A binder for this site on a GTP-binding protein from Leptolinea has to cover nonpolar side chains spread over a helix and neighbouring strands, while also satisfying the polar groups among them. The starting design, a 92-residue minibinder, approached the problem with two helices and the loops beside them.

Target sequence: MCNQLCEINVLEKVTGFVLPVGNGAVGKSTLSLVLEQNKNGFPNTKKSMNLEFVYVNDYVEIDRTGYQIMQQFFVPPGQKSTEGIDQVYSFERIIETYVFLFRRIDVVLLIYKVDELESFNDLEYWIRQSISLCDEFTQFILVGTHLDRNDTRQVTETMVMNGINYLTHLIKLSLSNWSGRCSACEVSALTGENLEQLRHTISRAILDSRQPAG

Starting binder sequence: SKLSVEERRKAVQKLAKKTVYAMDPRDSDEIIILTNLLKEIIELAFEEEQTKEIARQIIAKLEILETLIKASKTISQKDKKEIFELIDILMN

All structures and effects described here came from computer prediction, and none was measured. Each variant carried one substitution and was compared with the parent sequence, meaning the best design up to that point.

The first variant, I31T, changed an isoleucine in the binder's second helix that rested against the target's Thr15. With this substitution, predicted binding fell far below that of the parent sequence. The threonine still touched Thr15 and added the target's Phe17, but the binder's Ser28 lost contact with the target's Met70. A small polar side chain probably filled this space less well.

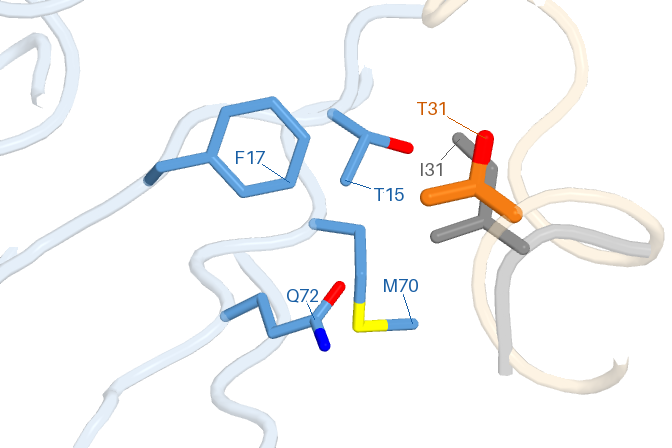
I31T near the target's Thr15, Phe17 and Met70, with the old side chain gray, the new one orange and target residues blue. The close-ups each come from a single predicted structure, whose polar contacts are dashed; some don't hold up in repeat predictions, and the text doesn't count them.

One turn earlier in that helix, S28F replaced a serine whose only partner was the target's Met70. Predicted affinity improved, and this variant became the parent sequence. The phenylalanine lay against Lys13, Val14, Gln68, Ile69 and Met70 of the target. The ring probably covered strand surface beyond serine's reach, outweighing two hydrogen bonds lost elsewhere.

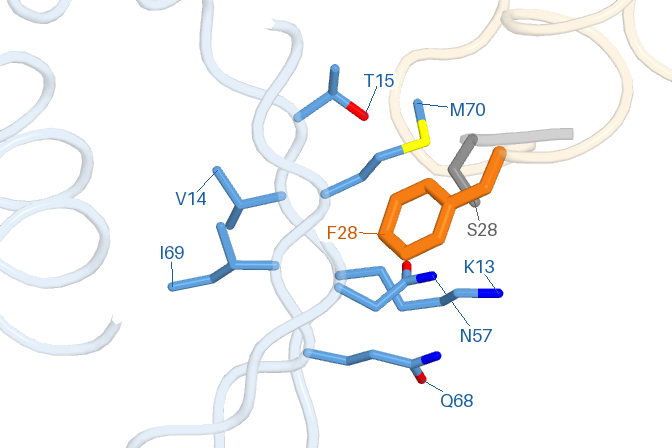
S28F with the target's Lys13, Val14, Gln68, Ile69 and Met70.

Further along the helix, N36M removed an asparagine that touched and hydrogen-bonded to the target's Tyr55. Carrying N36M, the binder was predicted to bind like the parent sequence. Methionine contacted the target's Phe53 and Tyr55, while the binder's Thr35 took up a hydrogen bond to Tyr55, so the gains may have offset the loss.

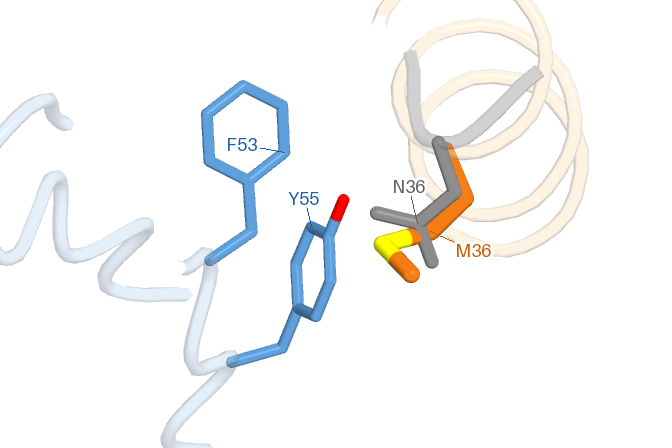
N36M beside the target's Phe53 and Tyr55.

In the first helix, Y21R exchanged a tyrosine that leaned on the target's Arg103. Modelled binding stayed level. The new arginine, along with the binder's Val20 and Met23, formed backbone hydrogen bonds to Arg103, which may have compensated for the missing ring.

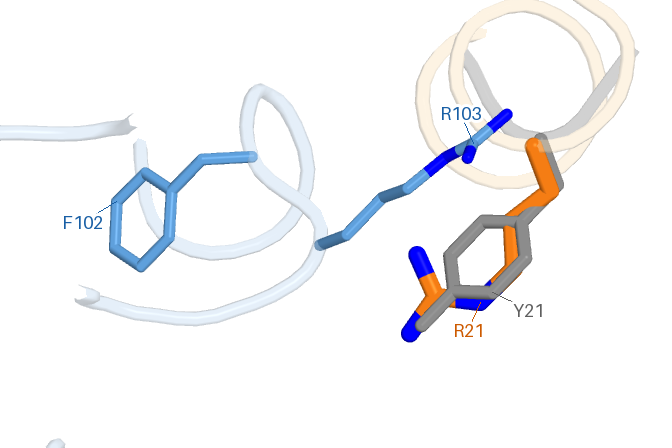
Y21R near the target's Phe102 and Arg103.

R26Q altered the loop between these helices, where the binder's arginine lay against the target's Lys13 and bonded to it through the backbone. Expected affinity was essentially unchanged. Glutamine kept both interactions, suggesting that the positive charge mattered little.

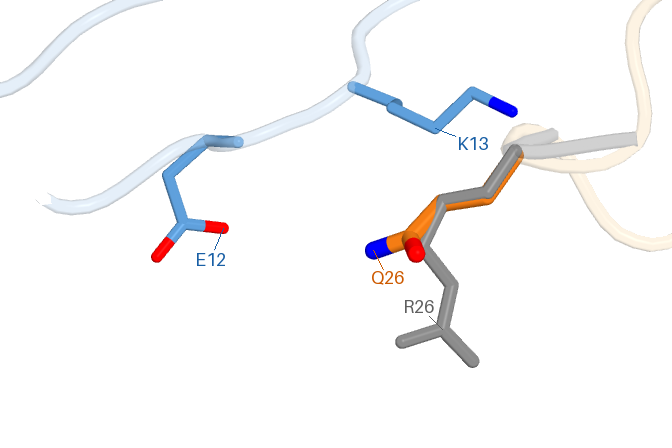
R26Q with the target's Glu12 and Lys13.

Next door, P25G replaced a proline whose backbone hydrogen-bonded to the target's Thr15. This variant was predicted to bind about as well as the parent sequence. Glycine kept a backbone link to Thr15, although the binder's Arg26 lost its bond to the target's Lys13. The proline ring seemed dispensable.

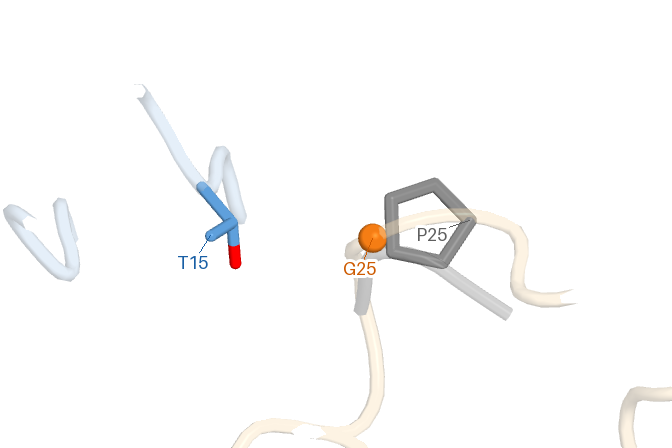
P25G beside the target's Thr15.

I31Y returned to the binder's Ile31, which now touched the target's Thr15 and Met70. The substitution left computed binding flat. Tyrosine held both partners and also reached the target's Phe17, a contact that threonine had made without benefit. Taken together, the two variants suggested that this position needed enough nonpolar bulk, with no reward for extra.

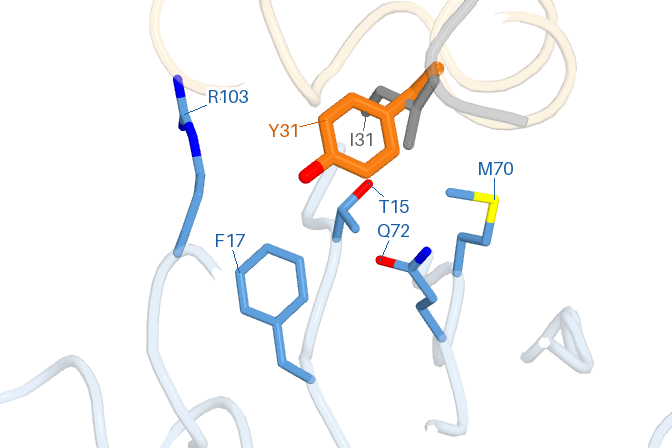
I31Y among the target's Thr15, Phe17 and Met70.

I32K put a charge in the second helix, where isoleucine sat against the target's Tyr55 and Met70. Predicted affinity remained about the same. Lysine kept both contacts, plausibly by using its hydrocarbon stem and leaving its charged tip in solvent.

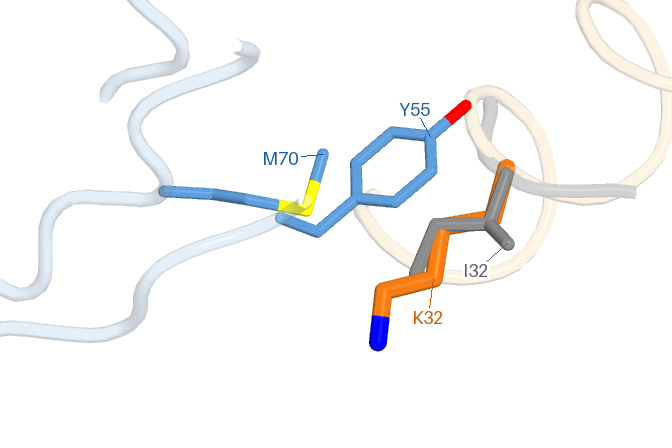
I32K with the target's Tyr55 and Met70.

Q13L changed a glutamine in the first helix that hydrogen-bonded to the target's backbone at Glu96 and Thr97 and touched its Phe100. With leucine there, the binder was predicted to bind far worse than the parent sequence. No reliable complex emerged, so new contacts could not be assessed. Leucine's side chain cannot form hydrogen bonds, and the amide had probably anchored this helix.

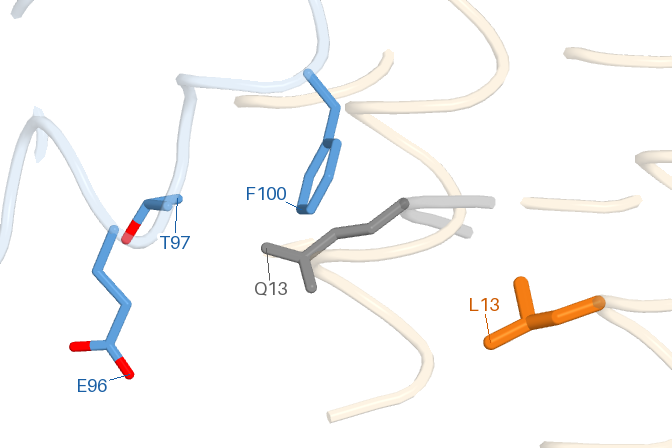
Q13L laid onto the parent's pose, near the target's Glu96, Thr97 and Phe100.

P25K revisited the loop proline and its backbone bond to the target's Thr15. Modelled binding dropped steeply, and the binder could not be placed with confidence. Since glycine had been tolerated, losing the ring was an unlikely cause. Lysine's length or charge may have been unwelcome so close to the target.

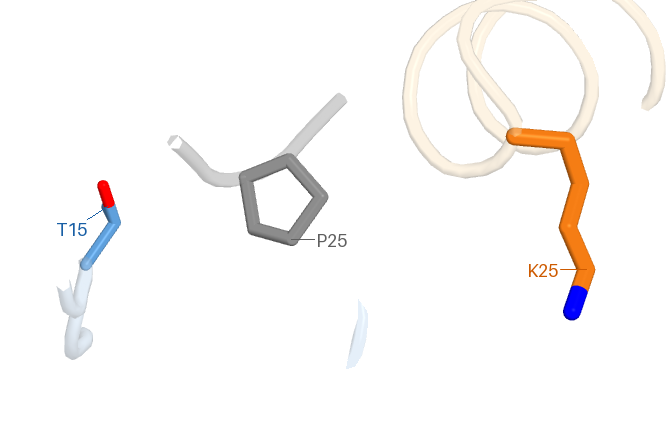
P25K laid onto the parent's pose, beside the target's Thr15.

Y21D placed an acid where the binder's tyrosine met the target's Arg103. Computed affinity held steady. Aspartate made a backbone hydrogen bond to Arg103, as arginine had, and no salt bridge appeared. Similar results with opposite charges implied that this side chain's identity mattered little.

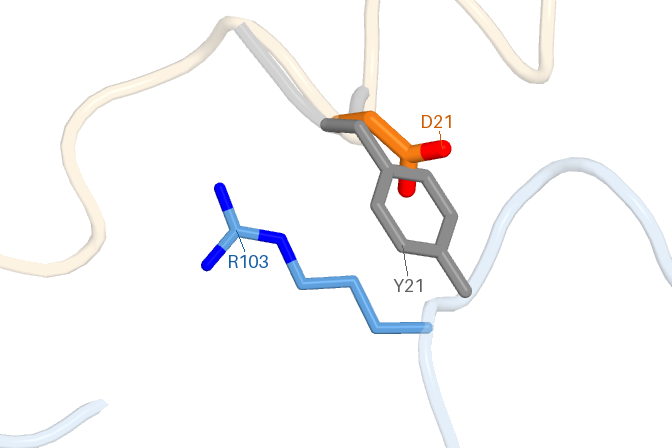
Y21D next to the target's Arg103.

In the middle of the second helix, K39P replaced a lysine that bonded to the backbone of the target's Leu51 and lay on its Phe53 and Leu101. This binder was expected to bind worse than the parent sequence. Proline retained the two nonpolar contacts but lost the hydrogen bond. Lacking a backbone NH, it may also have strained the helix.

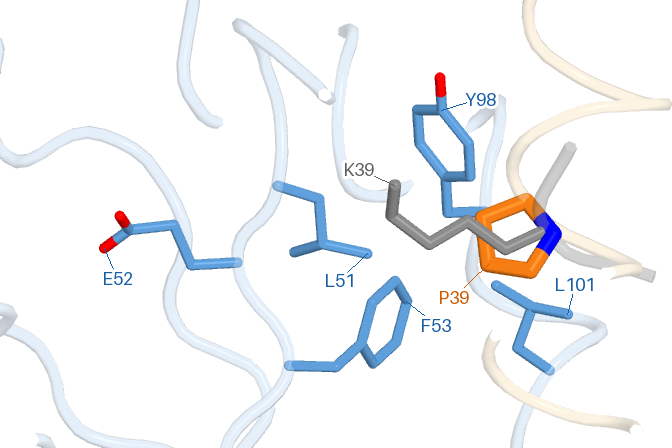
K39P with the target's Leu51, Phe53 and Leu101.

I42L shifted a side-chain branch one turn further on, where isoleucine touched the target's Thr97, Tyr98 and Leu101. Predicted binding neither rose nor fell appreciably. Leucine gave up Thr97, and the binder's Glu43 lost its hydrogen bond to the target's Tyr98, but continued cover of Tyr98 and Leu101 apparently sufficed.

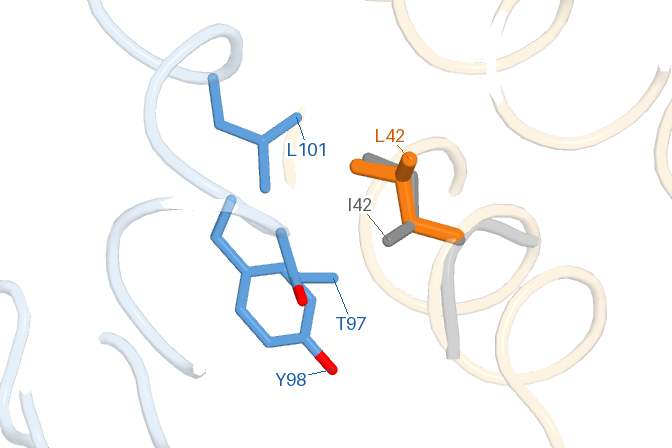
I42L against the target's Thr97, Tyr98 and Leu101.

E48D shortened a glutamate in the loop after the second helix, which formed a salt bridge with the target's Arg93. Predicted affinity was greatly reduced, and no trustworthy bound arrangement was found. Aspartate has the same charge but one methylene fewer, so it may have fallen short of the arginine or disturbed the loop.

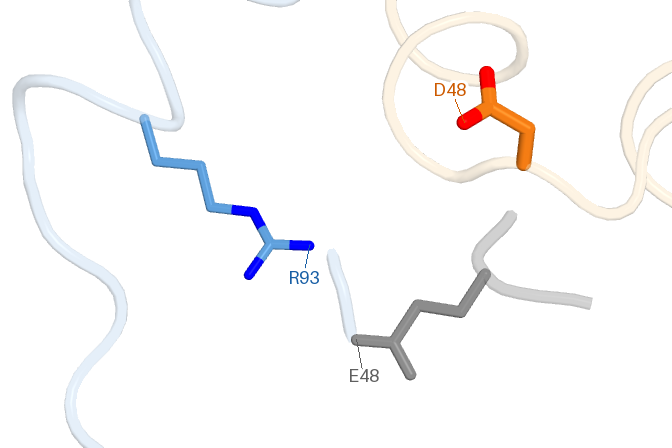
E48D laid onto the parent's pose, near the target's Arg93.

E43D made the same exchange within the second helix, at a glutamate that touched and hydrogen-bonded to the target's Tyr98. Carrying it, the binder was predicted to bind better, and it became the parent sequence, with Phe28 retained. Aspartate preserved both interactions, and the binder's Lys39 settled against Tyr98. The shorter acid may have fitted more snugly, but the contacts did not fully explain the gain, since Lys39 had done likewise in Y21D.

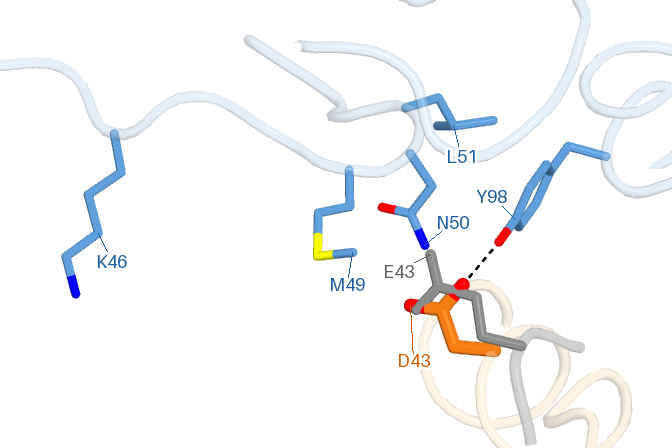
E43D with the target's Asn50, Leu51 and Tyr98.

A16W enlarged an alanine in the first helix that only grazed the target's Phe100 and Leu101. Computed binding went down sharply. Tryptophan reached the target's Phe53 and Leu101 and bonded to the latter's backbone. However, the binder's Val20 and Leu38 both lost Leu101, and Val20 also lost the target's Phe102. The large ring probably wedged apart surfaces that already fitted.

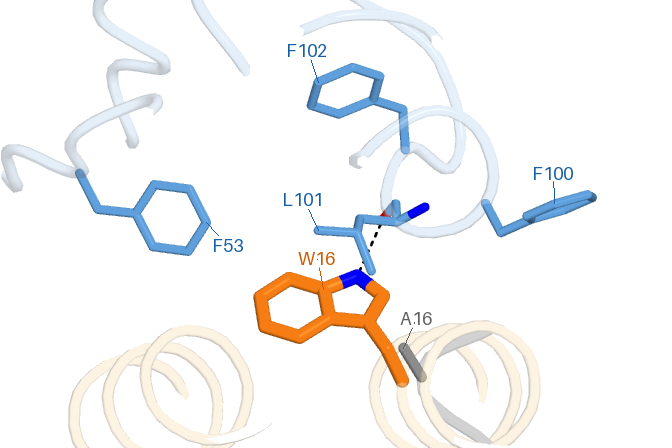
A16W among the target's Phe53, Phe100, Leu101 and Phe102.

L38N made a second-helix position polar where leucine had rested on the target's Leu101. Modelled affinity showed no clear change. Asparagine scarcely reached Leu101, suggesting that the other binder residues around it provided enough cover.

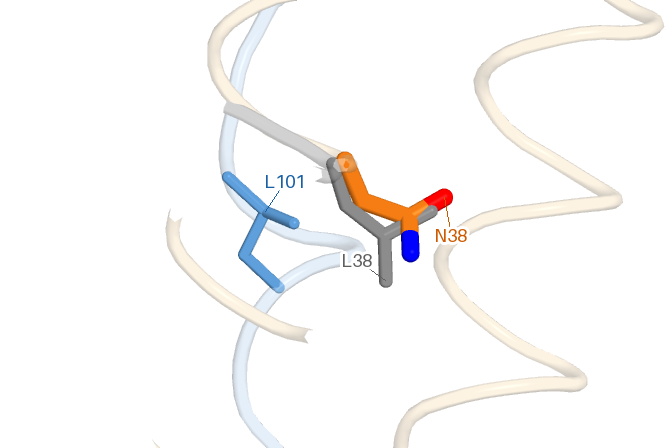
L38N beside the target's Leu101.

The best design overall combined S28F and E43D. Its interface was modelled with confidence, and it was predicted to bind far better than the starting design.

Final binder sequence: SKLSVEERRKAVQKLAKKTVYAMDPRDFDEIIILTNLLKEIIDLAFEEEQTKEIARQIIAKLEILETLIKASKTISQKDKKEIFELIDILMN

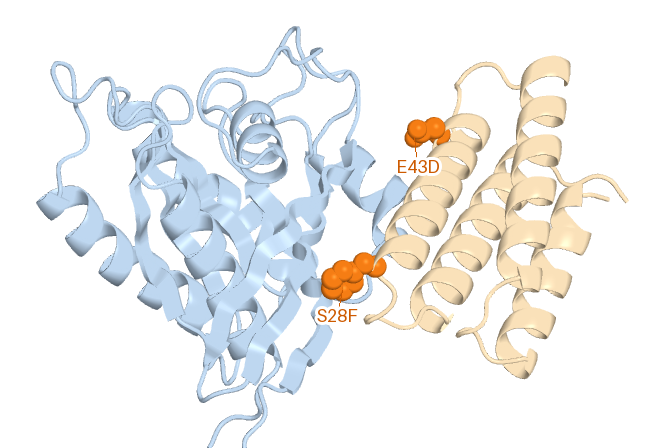
The final complex, with the target pale blue, the binder pale orange and the side chains that differ from the start as orange spheres.

For this target, the predictions favor a binder that covers two neighbouring surfaces. On the target's strands, they favor an aromatic ring at binder position 28, spanning Lys13, Val14 and Gln68 to Met70, and a substantial, largely nonpolar side chain at 31. Along the target's helix, they favor Gln13 of the binder for backbone hydrogen bonds and a short acid at 43 for the target's Tyr98. The binder's Val20, Lys39 and isoleucine or leucine at 42 gather around the target's Leu101. Glutamate is preferred at binder position 48, although its salt bridge was not evident in the final model.

Binder positions 21, 26, 32, 36 and 38 accepted the alternatives tried, while 25 accepted proline or glycine. The predictions argue against leucine at 13, great bulk at 16, lysine at 25, a small polar residue at 31, proline at 39 and a shortened acid at 48. Added size was favored where it appeared to cover open target surface, and disfavored where it displaced existing contacts.